# Side-chain changes in a nanobody against arsenate reductase

The starting design was a 125-residue nanobody modelled against arsenate reductase from Bacteroidota. It lay across helices, loops and a short stretch of strand on the target, using all three complementarity-determining regions (CDRs) and part of its framework.

Target sequence: MKIEQPLLQIYHNTHCSKSRECLAFLKKEHLPIEIIDYLKNPPTVAQIKDLLHKLGIKPLELVRKKEAIWKEVGSDSLSEEQIIELLHQYPKLIERPILIQGDKAIIARPLSIAQDWLKEQK

Starting nanobody: EVQLVESGGGVVQPGGSLRLSCAASGFTDFDGLMYWYRQAAGIERELIASILSADYAIYVDSVKGRFTISRDNSENTMYLQMNSLRAEDTGLYYCAKENPDDPDDAVDLEDSLYWGQGTLVTVSS

Predicted complex (target, then binder):
């Protein structure tokens, strides 16, 4: 009996060329995917905590510090809970694209890292 | 002015080891994704490893178990420890870092990175 793989999810930003490239690859491979438009539907605090756990990183490491809003409201000295709240309030701060499958996740930059990762999940 | 400078390349026999360094200067924030790429003669430059933190490093299959990427943010330096070197590892090794001013749309990742000049690794008997 074949064990089915968990549904693949992508945190996707349509304005990010790297995110579009990753999604195009997944579609070309006919992989069933759930597209998470995280800018329109911001992840909850709980979902961000789960994502950080699956990535194996600290909240500050998920932050795109080059975003103008980080320069306005962010600081490296904020608590982890404060940073998670900022990621929830300002989802543009979240690095992307992110692939999630089961209890694992990866930042898919560049695409070749994602391609290798997906082969290992089989 | 931002700058990435690789060092540690050289000539080594198969099975040998080298440690590459990438020293960064001019960045206001050293955080974020960094990469090692390599380019063999006549071949397009290829990613071999990426790192975000001590607990987040990703490798392509061809180097897994042989190469270890690491970074020391207090010294603004990234490293690549290369063990069990093979002839096919010969090439020019580049470090790269995401550009903090990179626009999100319409730009290839390579165009959005700061690059070092490369350090040559030659594996030959």
């Amino acid at each position: 009996m074949k064990i089915e793989q968990p549904l693949l999810q992508i945190y996707h930003n349509t304005h990010c060329s790297k995110s579009r490239e990753c999604l195009a690859f997944l579609k070309k491979e006919h992989l069933p995917i759930e597209i998470i438009d995280y800018l329109k539907n911001p992840p909850t605090v709980a979902q961000i905590k789960d994502l950080l756990h699956k990535l194996g990183i600290k909240p500050l490491e998920l932050v795109r510090k080059k975003e103008a809003i980080w320069k306005e409201v962010g600081s490296d000295s904020l608590s982890e809970e404060q940073i998670i709240e900022l990621l929830h309030q300002y989802p543009k701060l979240i690095e992307r694209p992110i692939l999630i499958q089961g209890d694992k996740a990866i930042i898919a930059r560049p695409l070749s890292i994602a391609q290798d990762w997906l082969k290992e999940q089989k | 002015e931002v700058q990435l400078v690789e060092s540690g390349g050289g000539v080594v026999q198969p099975g040998g080891s080298l440690r590459l360094s990438c020293a960064a200067s001019g960045f206001t924030d050293f955080d974020g994704l960094m990469y090692w790429y390599r380019q063999a003669a006549g071949i397009e430059r290829e990613l071999i490893a990426s790192i975000l933190s001590a607990d987040y490093a990703i490798y392509v299959d061809s180097v897994k178990g042989r190469f270890t990427i690491s970074r020391d943010n207090s010294e603004n330096t990234m490293y690549l420890q290369m063990n069990s070197l093979r002839a096919e590892d010969t090439g020019l090794y580049y470090c790269a870092k995401e550009n903090p001013d990179d626009p999100d749309d319409a730009v290839d990742l390579e165009d959005s990175l700061y690059w070092g000049q490369g350090t040559l690794v030659t594996v030959s008997s």

Residues are numbered sequentially along each chain, without an antibody numbering scheme. CDR1 met target K65, R109 and P110, while CDR2 covered a largely hydrophobic surface that included target I57, I106, I107 and I113. CDR3 brought acidic side chains to target R64, R96 and R109. All structures and binding outcomes here were estimated by computation, and none was measured. Each variant was made from the best design so far, called the baseline.

1. The change L33Y replaced a CDR1 leucine that rested against target R109. The model predicted impaired binding. The variant could not be placed reliably on the target, so its contacts were unknown. Leucine can lie along the hydrocarbon stem of an arginine, a fit that tyrosine may have failed to reproduce.

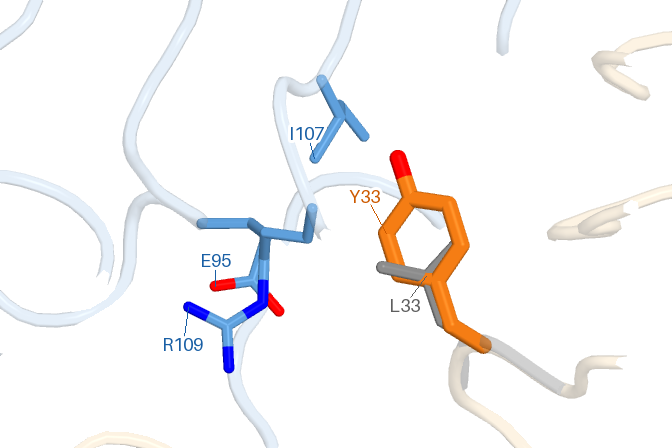
L33Y is laid onto the baseline pose near target E95, I107 and R109, with the old side chain gray, the new one orange and target residues blue. Only one of the repeated predictions is pictured each time, with dashes for its possible hydrogen bonds; the description keeps to bonds found in a majority of the models.

2. Y56N altered a CDR2 tyrosine that touched target L55, I57 and I107 and hydrogen-bonded to the I107 backbone. If tested, this variant should come out behind the baseline. No dependable structure emerged, but the shorter, polar asparagine probably could not cover the same hydrophobic patch.

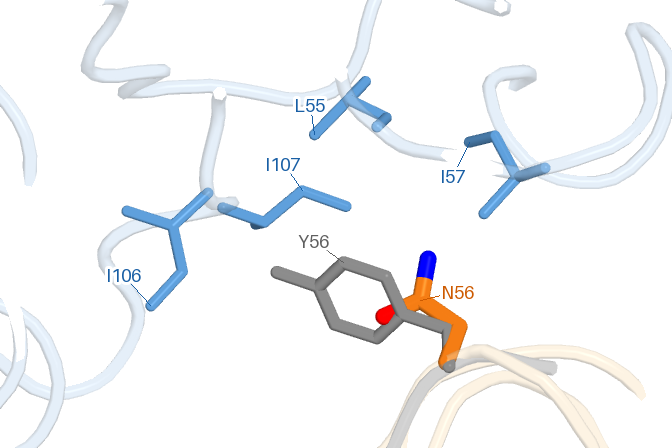
Y56N is overlaid on the baseline pose beside target L55, I57, I106 and I107.

3. L33H put histidine in place of the leucine beside target R109. Its predicted affinity fell behind that of the baseline. Its placement was uncertain, though a polar ring may have been a poor substitute for an aliphatic surface.

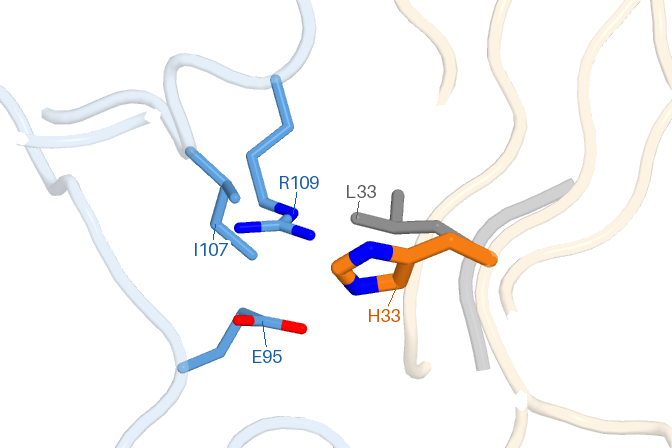
L33H is overlaid on the baseline pose with target E95, I107 and R109.

4. L33K exchanged the same leucine, still against target R109, for lysine. The model indicated weaker binding, and the starting design remained the baseline. No clear arrangement was obtained. Repulsion from the arginine may have contributed, but loss of the leucine's fit would also account for the tyrosine and histidine results.

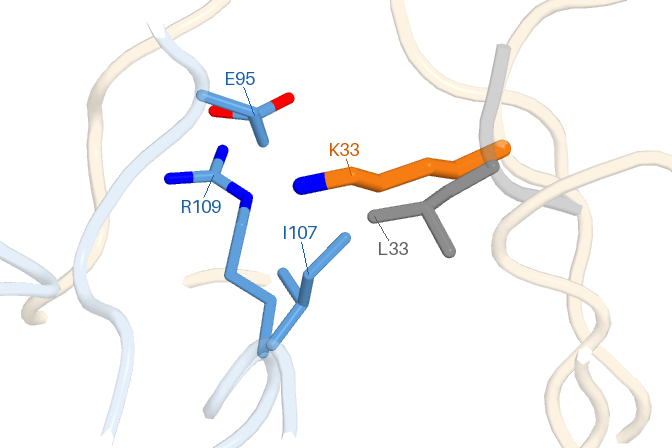
L33K is laid onto the baseline pose near target E95, I107 and R109.

5. I58Y changed a CDR2 isoleucine that contacted target I106 and I113. In a test, this variant would be expected to finish ahead, and it became the baseline. The tyrosine kept both contacts, reached target D116 and W117, and hydrogen-bonded to D116 and the W117 backbone. Its ring apparently preserved the hydrophobic packing while carrying a hydroxyl to polar partners that isoleucine could not use.

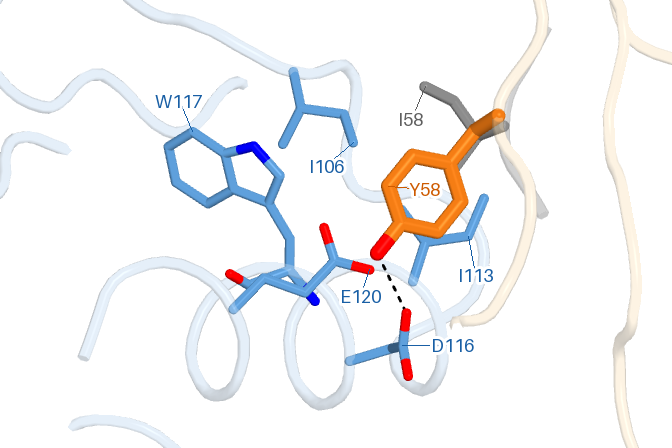
I58Y is shown among target I106, I113, D116, W117 and E120.

6. Y56L substituted leucine for the tyrosine lying on target L55, I57 and I107. Computed affinity came out far behind the baseline. The new contacts could not be established, but the result suggested that hydrophobicity alone was insufficient: leucine lacks both the broad ring and the hydroxyl of tyrosine.

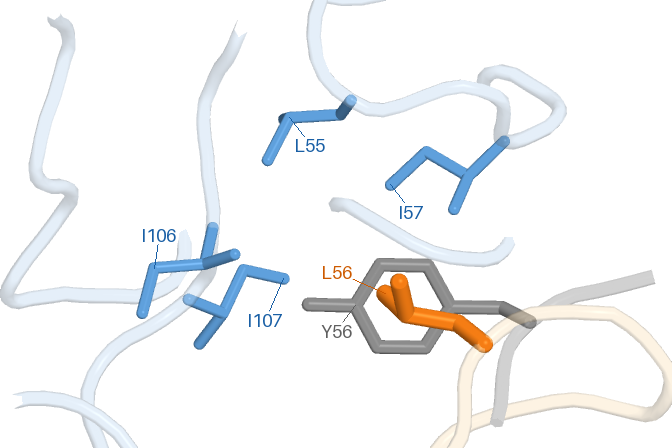
Y56L is shown with target L55, I57, I106 and I107.

7. L52T changed a CDR2 leucine that sat against target I57 and E61. The model predicted severely impaired binding and gave no trustworthy placement. Threonine is shorter, more polar and branched nearer the backbone, so it may have left a gap beside target I57.

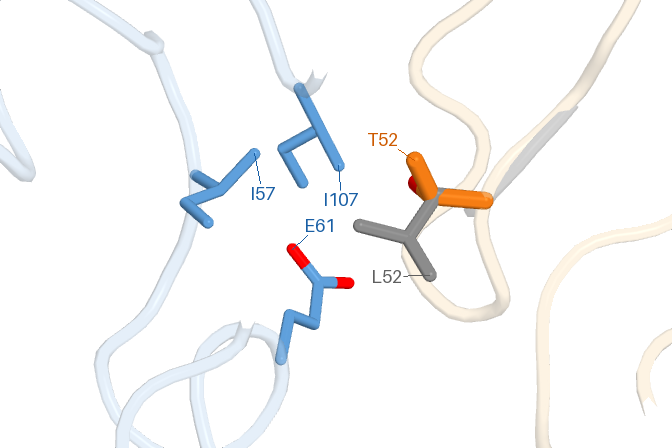
L52T is overlaid on the baseline pose near target I57, E61 and I107.

8. Y56N and A57T were made together in CDR2. The tyrosine had covered target L55, I57 and I107, whereas the alanine had no persistent partner. If tested, the pair should fall far behind the baseline. The interface was unresolved. Losing the tyrosine was a likely cause, although the larger deficit could not be assigned to A57T, because variant 2 had faced a different baseline.

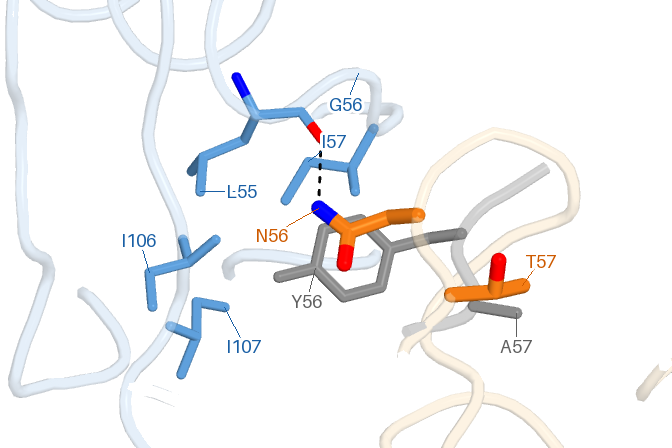
Y56N and A57T are shown beside target L55, G56, I57, I106 and I107.

9. L52F and D55S replaced the leucine against target I57 and E61 and a CDR2 aspartate that only grazed target G56. Predicted affinity was far below that of the baseline. With two changes and no reliable structure, this variant alone could not show which was responsible.

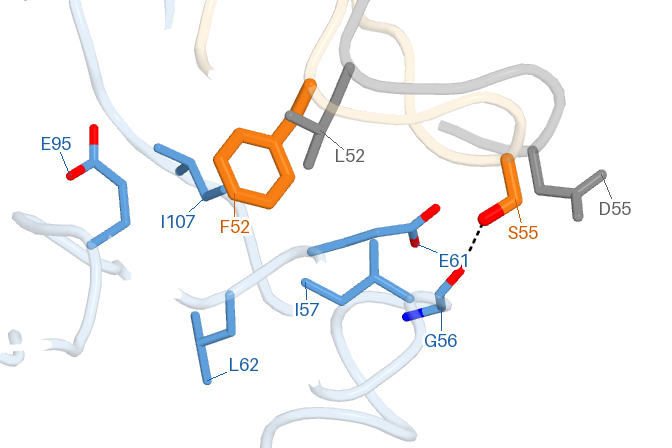
L52F and D55S are shown with target G56, I57, E61, L62, E95 and I107.

10. D102A removed a CDR3 aspartate that formed a salt bridge with target K18 and, through its backbone, a hydrogen bond to target K66. The model predicted improved binding, and the change joined I58Y in the baseline. The salt bridge disappeared, but the backbone bond survived. Binder P100 gained its own backbone bond to target K66, and binder E98 no longer lay close to the like-charged target E95. The loop may have settled in a way that outweighed the lost ion pair.

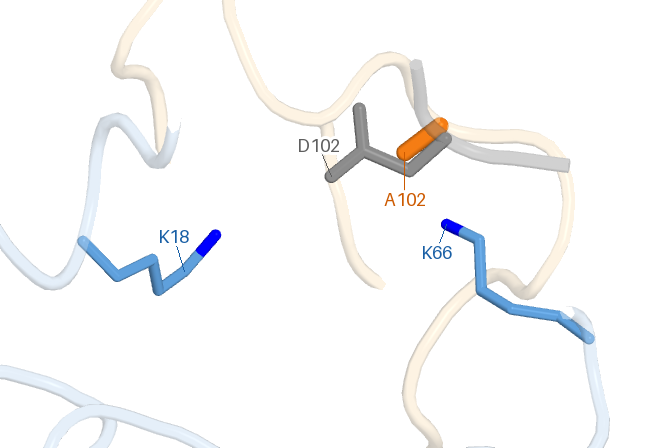
D102A is shown near target K18 and K66.

11. L52V shortened the leucine that touched target I57 and E61. This variant should trail the baseline by a wide margin if tested. Its position on the target remained uncertain. Since valine is nonpolar and shaped much like threonine, lost reach or altered shape seemed a better explanation for both results than polarity.

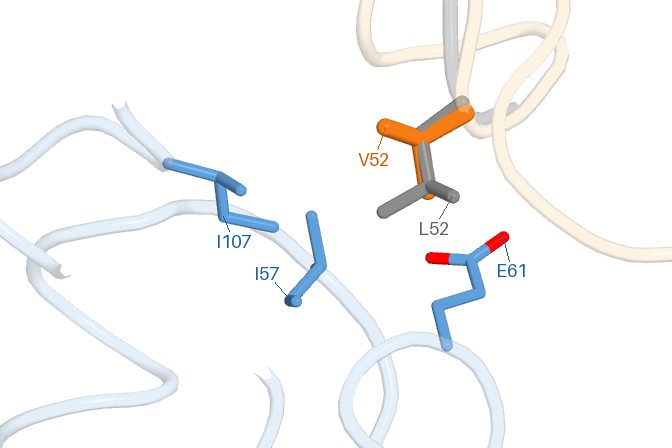
L52V is shown beside target I57, E61 and I107.

12. L52F, now alone, enlarged that same leucine beside target I57 and E61. Its modelled affinity came out far behind the baseline, with no dependable contacts to inspect. Phenylalanine was therefore unfavorable even without D55S. As smaller and larger replacements had both fared badly, the site appeared to require leucine's particular shape.

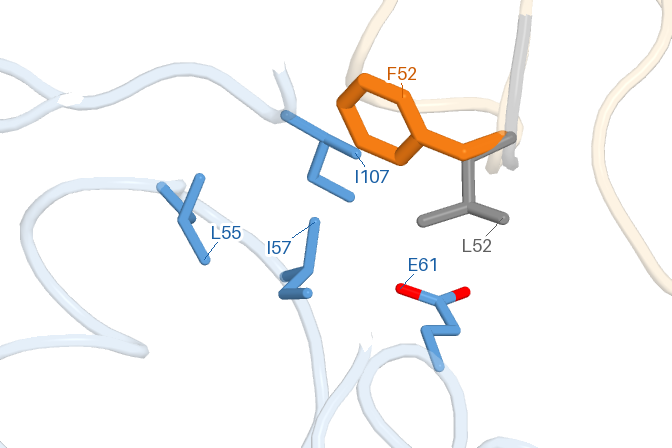
L52F is laid onto the baseline pose with target L55, I57, E61 and I107.

13. Y56R placed arginine where tyrosine had met target L55, I57 and I107. The model returned greatly impaired binding and no well-defined complex. A charged group would probably suit this hydrophobic patch poorly, and arginine, like asparagine and leucine, could not supply the aromatic ring.

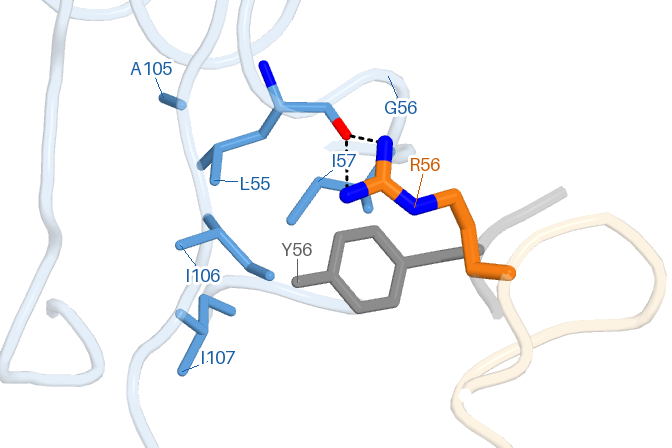
Y56R is shown among target L55, G56, I57, A105, I106 and I107.

14. A57T in CDR2 and D108N in CDR3 changed two residues that had no lasting contact with the target. If tested, this variant should come out ahead of the baseline, and both changes were carried forward. Neither new residue found a regular partner. Binder Y56 lost its packing with target L55 and I107, and binder Y58 lost its bond to the target W117 backbone. The contacts did not explain the gain, and neither change could be credited alone.

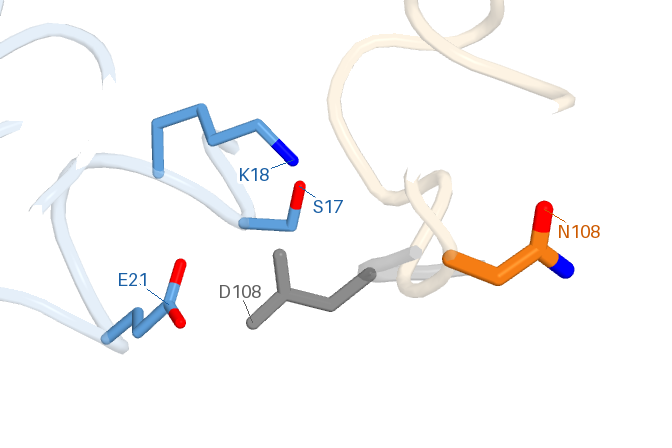
D108N is shown with target S17, K18 and E21.

15. L33F and D105I replaced the leucine against target R109 and a CDR3 aspartate that lightly brushed target H15, S17 and R20. Predicted affinity fell far behind the baseline, and neither change was kept. No reliable arrangement emerged. The result agreed with the earlier losses at binder position 33, but a contribution from D105I could not be excluded.

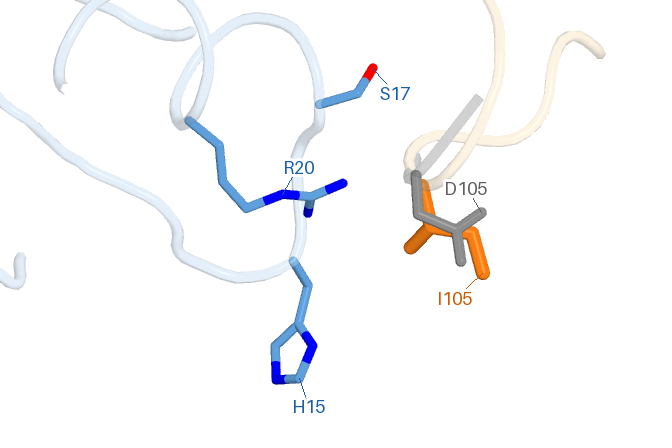
D105I is shown near target H15, S17 and R20.

The best design overall was variant 14, which carried A57T, I58Y, D102A and D108N. It was predicted to bind far better than the starting design, and its interface was modelled with confidence.

Final nanobody: EVQLVESGGGVVQPGGSLRLSCAASGFTDFDGLMYWYRQAAGIERELIASILSADYTYYVDSVKGRFTISRDNSENTMYLQMNSLRAEDTGLYYCAKENPDAPDDAVNLEDSLYWGQGTLVTVSS

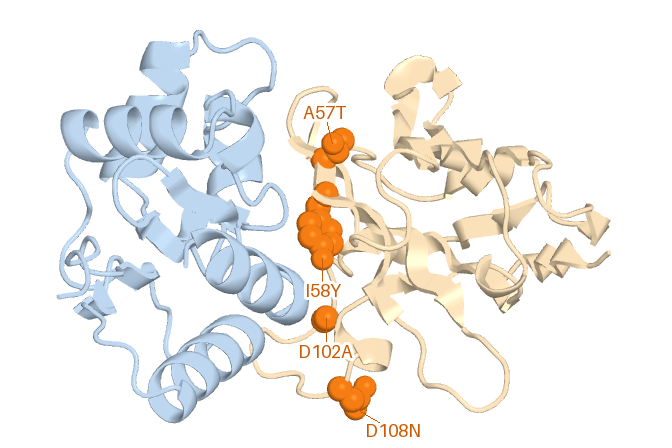
The final complex is shown with the target pale blue, the binder pale orange and the side chains that differ from the start as orange spheres.

For this target, the predictions favored closely fitted hydrophobic and aromatic side chains: leucine at binder position 33 against target R109, leucine at 52 against target I57 and E61, and tyrosine at 56 against target I57 and the I107 backbone. At binder position 58 they favored a tyrosine able both to lie against target I113 and to hydrogen-bond to target D116.

Around this core, the best model retained salt bridges from binder D29 and D31 to target K65, binder E98 to target R109, binder D104 to target R64 and R96, and binder K64 to target E120, although none of these positions was varied. Acidic residues were not preferred everywhere in CDR3. Alanine was favored at binder position 102, where the backbone engaged target K66, and asparagine at 108 was favored in combination with threonine at 57. The predictions argued against rings or lysine at binder position 33, smaller branched residues or phenylalanine at 52, and trading the tyrosine at 56 for a small polar, aliphatic or positively charged side chain.